Biochemist: The target is a NadR/Ttd14 AAA domain-containing protein from Herpetosiphon, possibly just one domain of it: MSDQAETVVIVGPCAAGKTTLRQGLETHGIQARVIAQEHSGIRGLWRKHQANYVIYLDVDLPAVHERGRPTFPAWLHNQQQQRLQEARAAADIYLDTTKHSINDVLRRVLSVISN

The starting antibody Fv, numbered sequentially along each chain, is: VH: QVQLVESGGNVVQPGRSLRLSCTASGFTFSDYHMHWVRQAPDKGLEWVAIIYYSRGTTFYADSVKGRFTISRDNSKDTLYLQMNSLRAEDTAVYYCAKDLSGGELPGIMDVWGQGTTVTVSS VL: DIQMTQSPSTLSASVGDRVTITCRASQSINNRLAWYQQKPGKAPKLLIYKASNLQSGVPSRFSGSGSGTEFTLTISGLQPDDFATYYCQQIRIPSTFGQGTKVEIK

Predicted starting complex, target first:
Amino acid sequence: MSDQAETVVIVGPCAAGKTTLRQGLETHGIQARVIAQEHSGIRGLWRKHQANYVIYLDVDLPAVHERGRPTFPAWLHNQQQQRLQEARAAADIYLDTTKHSINDVLRRVLSVISN
Amino acid sequence: QVQLVESGGNVVQPGRSLRLSCTASGFTFSDYHMHWVRQAPDKGLEWVAIIYYSRGTTFYADSVKGRFTISRDNSKDTLYLQMNSLRAEDTAVYYCAKDLSGGELPGIMDVWGQGTTVTVSS
Amino acid sequence: DIQMTQSPSTLSASVGDRVTITCRASQSINNRLAWYQQKPGKAPKLLIYKASNLQSGVPSRFSGSGSGTEFTLTISGLQPDDFATYYCQQIRIPSTFGQGTKVEIK
Repeated sequence: MSDQAETVVIVGPCAAGKTTLRQGLETHGIQARVIAQEHSGIRGLWRKHQANYVIYLDVDLPAVHERGRPTFPAWLHNQQQQRLQEARAAADIYLDTTKHSINDVLRRVLSVISN
Repeated sequence: QVQLVESGGNVVQPGRSLRLSCTASGFTFSDYHMHWVRQAPDKGLEWVAIIYYSRGTTFYADSVKGRFTISRDNSKDTLYLQMNSLRAEDTAVYYCAKDLSGGELPGIMDVWGQGTTVTVSS
Repeated sequence: DIQMTQSPSTLSASVGDRVTITCRASQSINNRLAWYQQKPGKAPKLLIYKASNLQSGVPSRFSGSGSGTEFTLTISGLQPDDFATYYCQQIRIPSTFGQGTKVEIK
């Protein structure tokens, strides 16, 4: 088996829980990076890392508002979704954090990576 | 017992439309991505479309993009495929299939229906 | 699109034989590969996922291996129930199947 730490890339819209997942994965010895593809017009920014896994965290706009961004505009959320389209298709793990607690998200990710 | 039952297959002329349904039972339908896969007579399997468990996220094979629409009604545990502008090459058995996991590693299909037959002939 | 090429297209074997089917991807898919069995008039049945994980209820004579671009399905001690067509599938979107391998009785 591999002797090297797993490398994971995390993408998703603003407030999707990307930083919390990264921190949880790092606590379990998994090297992870958050890539700001939602802020970039450059296609495939997330591909520049040689990651073993690409994780897409999704979130709906009402949850973004509840998570401390109550005036986040719908047009910007939609623009972020457009910028993330390729990553969402290519992701090895897709999880909607509107529907899953942070602990559930981490548990599900660890179950895939540990296999 | 997990079950998927397709319906709506028919014989139609090119250019016409057809709507397939797939009724699910024995699992929490709203937790899983769902797929359509087709198989032309005496041919191999061709993946058609996926709909994610959340937010209406959909993806299509290039051969059907713009003509077919996958959708779901979680209140009825039912998956749909709206097929417009049908062509002879769309003639196939259409299977619905459940994704193996609740979102992890989309694409693996652990339960399939029996299929419904669509024939497009002029 | 990622193309999947299976070999052989047809394979003749006897009960008790060890059978190996290979599948090649046109670009790396890591371990994102599944194997299915299909009998005439029936829907496909999942055998192997993530290249090497045996699906629940599948006999242990089935095994899968490989990563990257080259993968194998092995049937150890072929049984009468195993005469079928086998497909590999790469699961990145858009997903694609190999053309199938028909395993026939010799």

Structural biologist: All structures and binding changes here are computed predictions, not experimental observations.

Biochemist: The first design is H:R55G, in CDR-H2 of the heavy chain. What does the arginine touch?

Structural biologist: It lies against the target's Asp58, Val59 and Asp60, forming a salt bridge with Asp58. The edit is predicted to diminish binding. Glycine makes no lasting contact, and neighboring H:Ser54 loses its hold on target Asp96, so the side chain probably helps seat this loop.

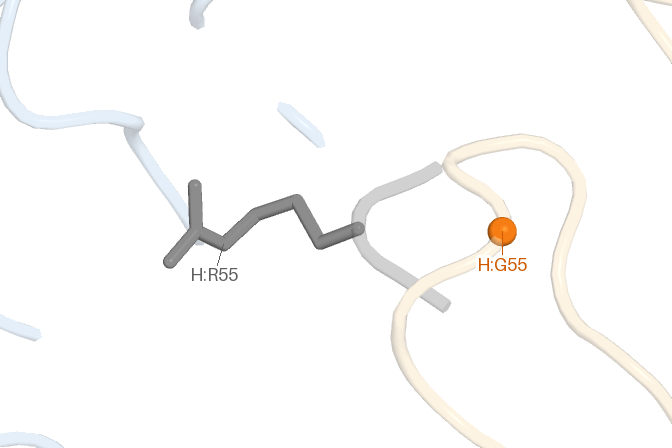
The H:R55G site, with the old binder overlaid on the new pose and no target residue near enough to draw; close-ups show old side chains gray, new ones orange and target residues blue. Each close-up shows one of several predicted models, with close polar atoms joined by dashes; the text goes by what most predictions agree on, which may be fewer bonds.

Biochemist: What about H:T57S with H:I108V?

Structural biologist: H:Thr57 rests on target Arg88, while H:Ile108 has no steady contact. The pair scores above the start and becomes the baseline. Serine hydrogen-bonds to Arg88, valine stays off the target, and the light chain's L:Arg92 loses its salt bridge to target Asp92. The new hydrogen bond may help, but neither edit is tested alone.

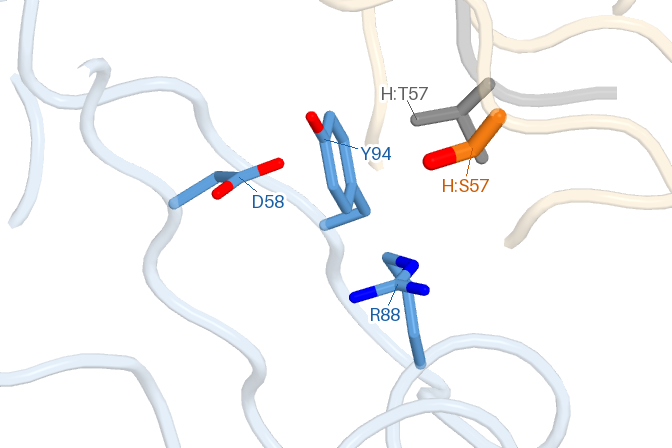
H:T57S with target Asp58, Arg88 and Tyr94.

Biochemist: And L:R32W, in CDR-L1?

Structural biologist: L:Arg32 touches target Tyr53, forms a salt bridge with Asp92 and hydrogen-bonds to the Asn52 backbone. Tryptophan is expected to reduce affinity sharply. It lies against Tyr53, Asp92 and Val112 but makes neither polar bond. Although L:Arg92 regains its bridge to Asp92, nonpolar bulk seems a poor substitute for a positive charge here.

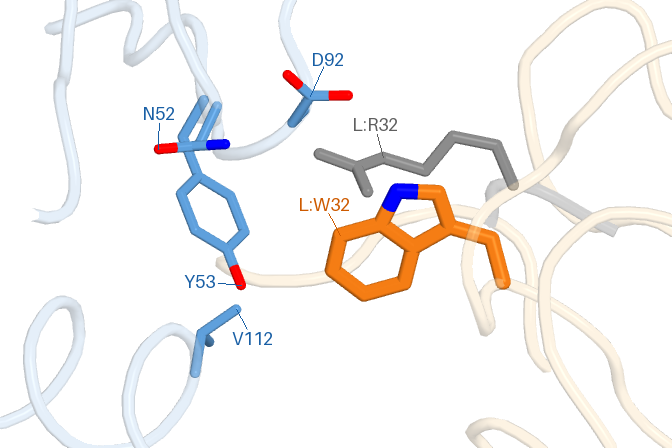
L:R32W with target Asn52, Tyr53, Asp92 and Val112.

Biochemist: How do H:Y52N and H:G103R fare together?

Structural biologist: H:Tyr52 contacts target Arg88 and Tyr94 and hydrogen-bonds to the Arg88 backbone. H:Gly103 pairs backbone to backbone with Tyr94. This design scores far below the baseline, and no reliable pose emerges. Losing the ring or crowding the backbone pairing could each be responsible.

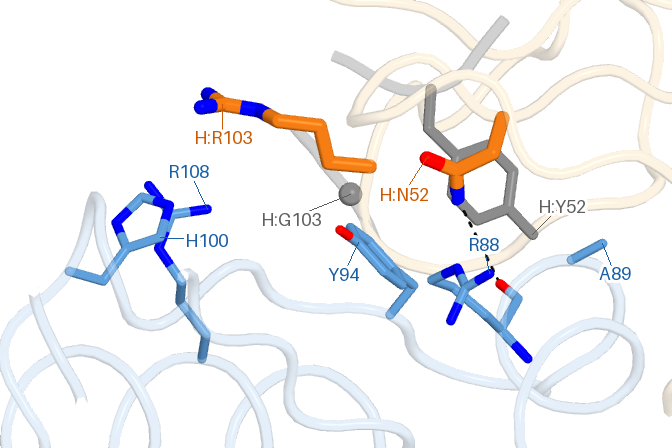
H:Y52N and H:G103R with target Arg88, Ala89, Tyr94, His100 and Arg108.

Biochemist: What happens with H:Y53I?

Structural biologist: H:Tyr53 sits against target Tyr94, Asp96 and Lys99, with a hydrogen bond to the Asp96 backbone. Isoleucine is predicted to diminish binding greatly, leaving the complex's arrangement uncertain. A short, branched side chain presumably cannot replace both the flat ring and its hydroxyl.

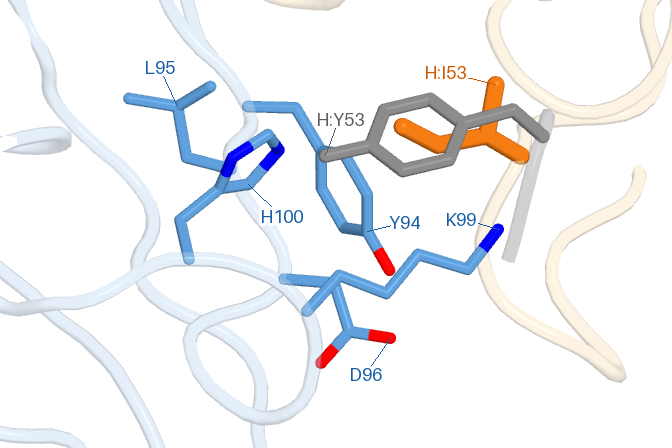
H:Y53I, overlaid on the earlier design's pose, with target Tyr94, Leu95, Asp96, Lys99 and His100.

Biochemist: And H:S30K combined with H:F59L?

Structural biologist: The H:Ser30 backbone hydrogen-bonds to target Lys99, and H:Phe59 covers Ala89. Expected affinity falls steeply, and the antibody cannot be placed with confidence. The new lysine might repel Lys99, or leucine might cover Ala89 poorly; the effects cannot be separated.

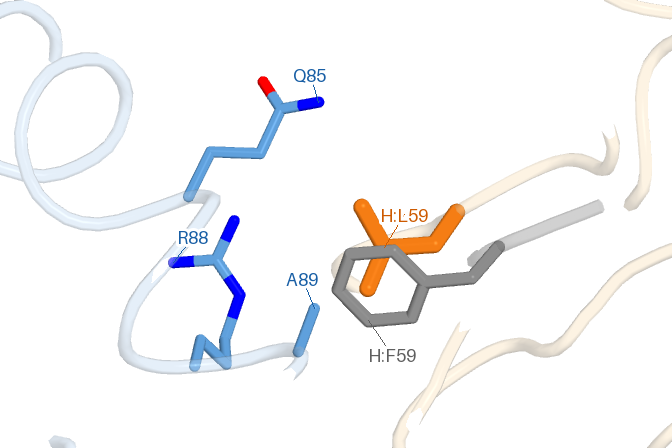
H:F59L with target Gln85, Arg88 and Ala89.

Biochemist: What does L:R92W do in CDR-L3?

Structural biologist: In the baseline, L:Arg92 only grazes target Ala90 and Asp92. The variant scores lower. Tryptophan settles on Ala90, but L:Arg32 trades its backbone hydrogen bond from target Asn52 to Ala91, and L:Lys50 loses its bond to the Val112 backbone. The large ring may shift the light chain's polar contacts.

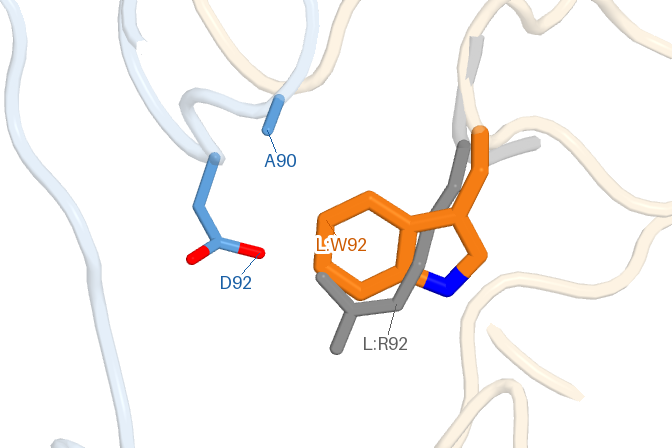
L:R92W with target Ala90 and Asp92.

Biochemist: How about H:Y53K with H:S57I?

Structural biologist: H:Tyr53 contacts target Tyr94, Asp96 and Lys99, and H:Ser57 hydrogen-bonds to Arg88. Together the edits are expected to reduce affinity greatly, with no dependable pose. That fits a need for the tyrosine, as H:Y53I suggests, though isoleucine at H:57 may contribute.

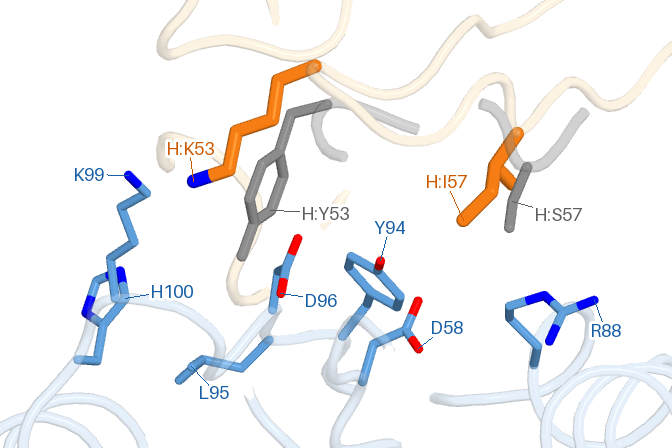
H:Y53K and H:S57I with target Asp58, Arg88, Tyr94, Leu95, Asp96, Lys99 and His100.

Biochemist: What about H:P106V, in CDR-H3?

Structural biologist: The proline just brushes the target from Ala91 to Tyr94. Valine is predicted to boost binding strongly, and this becomes the baseline. It rests on Ile93 and forms a backbone-to-backbone hydrogen bond with Asp92. H:Leu105 gains contact with target Tyr53 and Asp92, although H:Glu104 loses its salt bridge to Arg108. Proline has no backbone NH to donate, so valine probably lets the loop pair better with the edge of the target's strand.

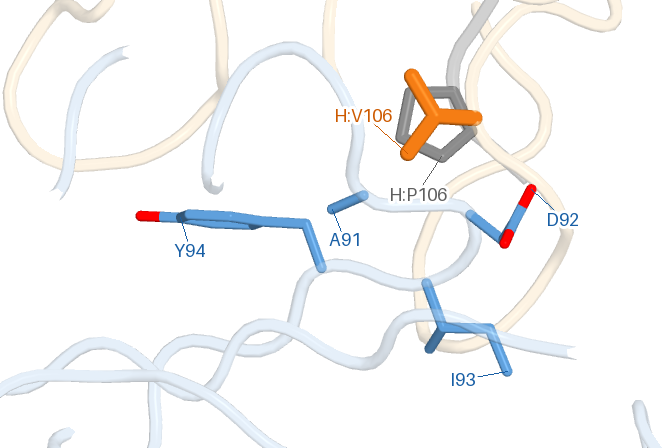
H:P106V with target Ala91, Asp92, Ile93 and Tyr94.

Biochemist: And H:Y52F?

Structural biologist: H:Tyr52 still touches target Arg88 and Tyr94 and bonds to the Arg88 backbone. Phenylalanine scores level with the baseline and is not kept. It loses the Arg88 contacts but stays on Tyr94, suggesting that the ring matters more than the hydroxyl.

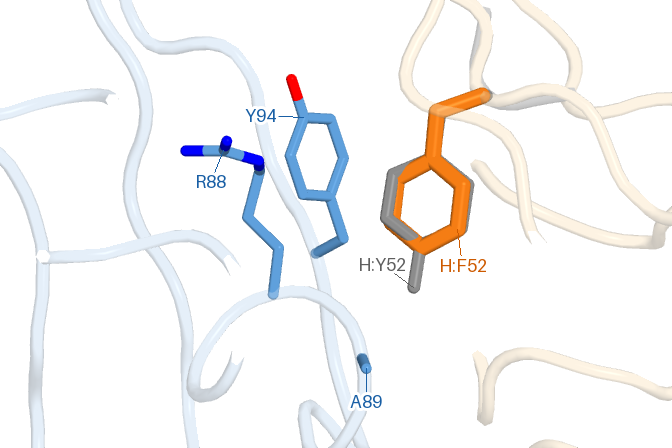
H:Y52F with target Arg88, Ala89 and Tyr94.

Biochemist: What comes of H:D99G, in CDR-H3?

Structural biologist: H:Asp99 has no persistent target contact. The edit is expected to enhance affinity and joins the baseline. Glycine makes no steady contact either, but H:Tyr53 gains contact with target Leu95 and a hydrogen bond to His100, while the H:Ser54 backbone bonds to Tyr94. H:Ser30 and H:Asp31 let go of target Lys99. The loops may settle differently, though the contacts don't establish why.

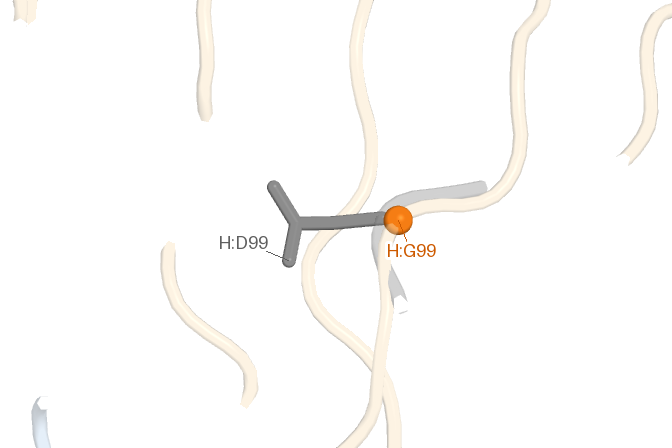
The H:D99G site, with no target residue close enough to draw.

Biochemist: How does H:L105P fare?

Structural biologist: H:Leu105 lies against target Asp92 and Val112. Proline scores below the baseline. It retains only Val112, while H:Val106 stops packing against Asp92 and L:Lys50 loses a hydrogen bond to target Tyr53. The short, rigid ring probably reaches less far and constrains the loop.

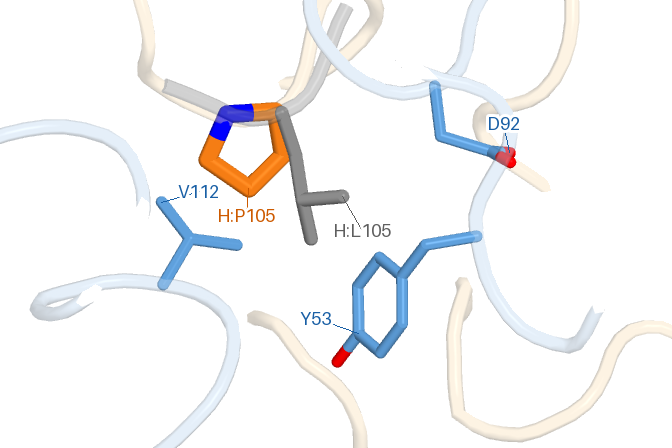
H:L105P with target Tyr53, Asp92 and Val112.

Biochemist: And H:R55L?

Structural biologist: H:Arg55 now touches target Asp58, Val59, Asp60 and Asp96, keeping its salt bridge to Asp58. Predicted binding is essentially unchanged, so arginine stays. Leucine gives up the bridge but still lies against Asp58, Val59 and Asp96. Given the earlier glycine result, filling this space seems more important than carrying a charge.

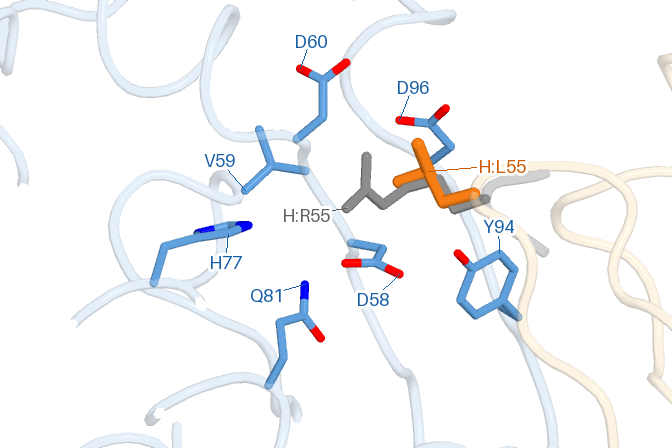
H:R55L with target Asp58, Val59, Asp60, His77, Gln81, Tyr94 and Asp96.

Biochemist: What about H:F59D?

Structural biologist: H:Phe59 covers target Arg88 and Ala89. Aspartate is predicted to diminish binding. It forms a salt bridge with Arg88 but leaves Ala89, and H:Tyr52 and H:Ser54 lose hydrogen bonds to the Arg88 backbone and Tyr94, respectively. An exposed ion pair apparently cannot make up for the ring's packing on this helix.

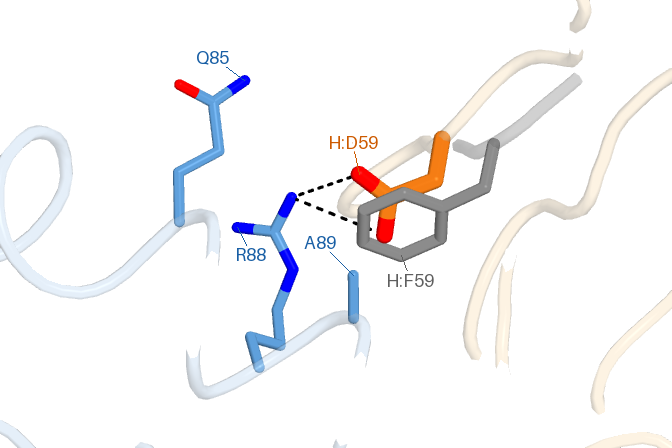
H:F59D with target Gln85, Arg88 and Ala89.

Biochemist: Which design is best overall?

Structural biologist: The one carrying H:T57S, H:I108V, H:P106V and H:D99G. It scores far above the start, and its predicted interface is confident: VH: QVQLVESGGNVVQPGRSLRLSCTASGFTFSDYHMHWVRQAPDKGLEWVAIIYYSRGSTFYADSVKGRFTISRDNSKDTLYLQMNSLRAEDTAVYYCAKGLSGGELVGVMDVWGQGTTVTVSS VL: DIQMTQSPSTLSASVGDRVTITCRASQSINNRLAWYQQKPGKAPKLLIYKASNLQSGVPSRFSGSGSGTEFTLTISGLQPDDFATYYCQQIRIPSTFGQGTKVEIK

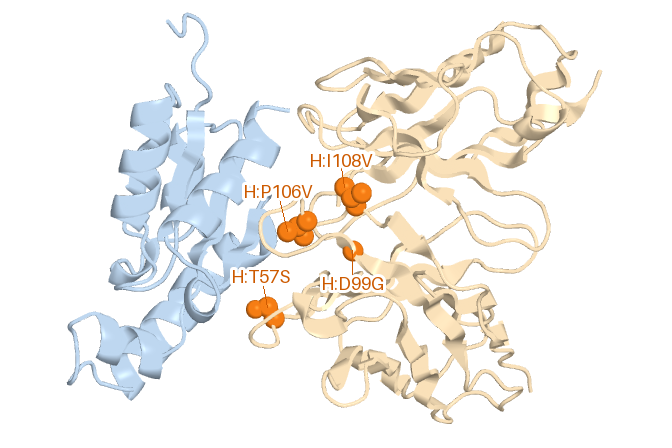
The final complex, with the target pale blue, the binder pale orange and side chains that differ from the start as orange spheres.

Biochemist: So what does this target want from a binder?

Structural biologist: The predictions favor backbone pairing along the target's Asp92 to Tyr94, supplied by H:Gly103 and H:Val106, with leucine at H:105 reaching Asp92 and Val112. They favor aromatic side chains nearby: tyrosine at H:53 against target Tyr94 and the Asp96 backbone, tyrosine or phenylalanine at H:52 on Tyr94, and phenylalanine at H:59 over Arg88 and Ala89. Target Asp92 suits a positive partner, especially L:Arg32, whereas H:55 needs a substantial side chain, with arginine and leucine both serving. Glycine is preferred to aspartate at H:99, probably through an indirect effect.

The predictions disfavor proline at H:105 or H:106, tryptophan at L:32 or L:92, glycine at H:55, isoleucine in place of H:Tyr53, and trading the H:Phe59 ring for a salt bridge.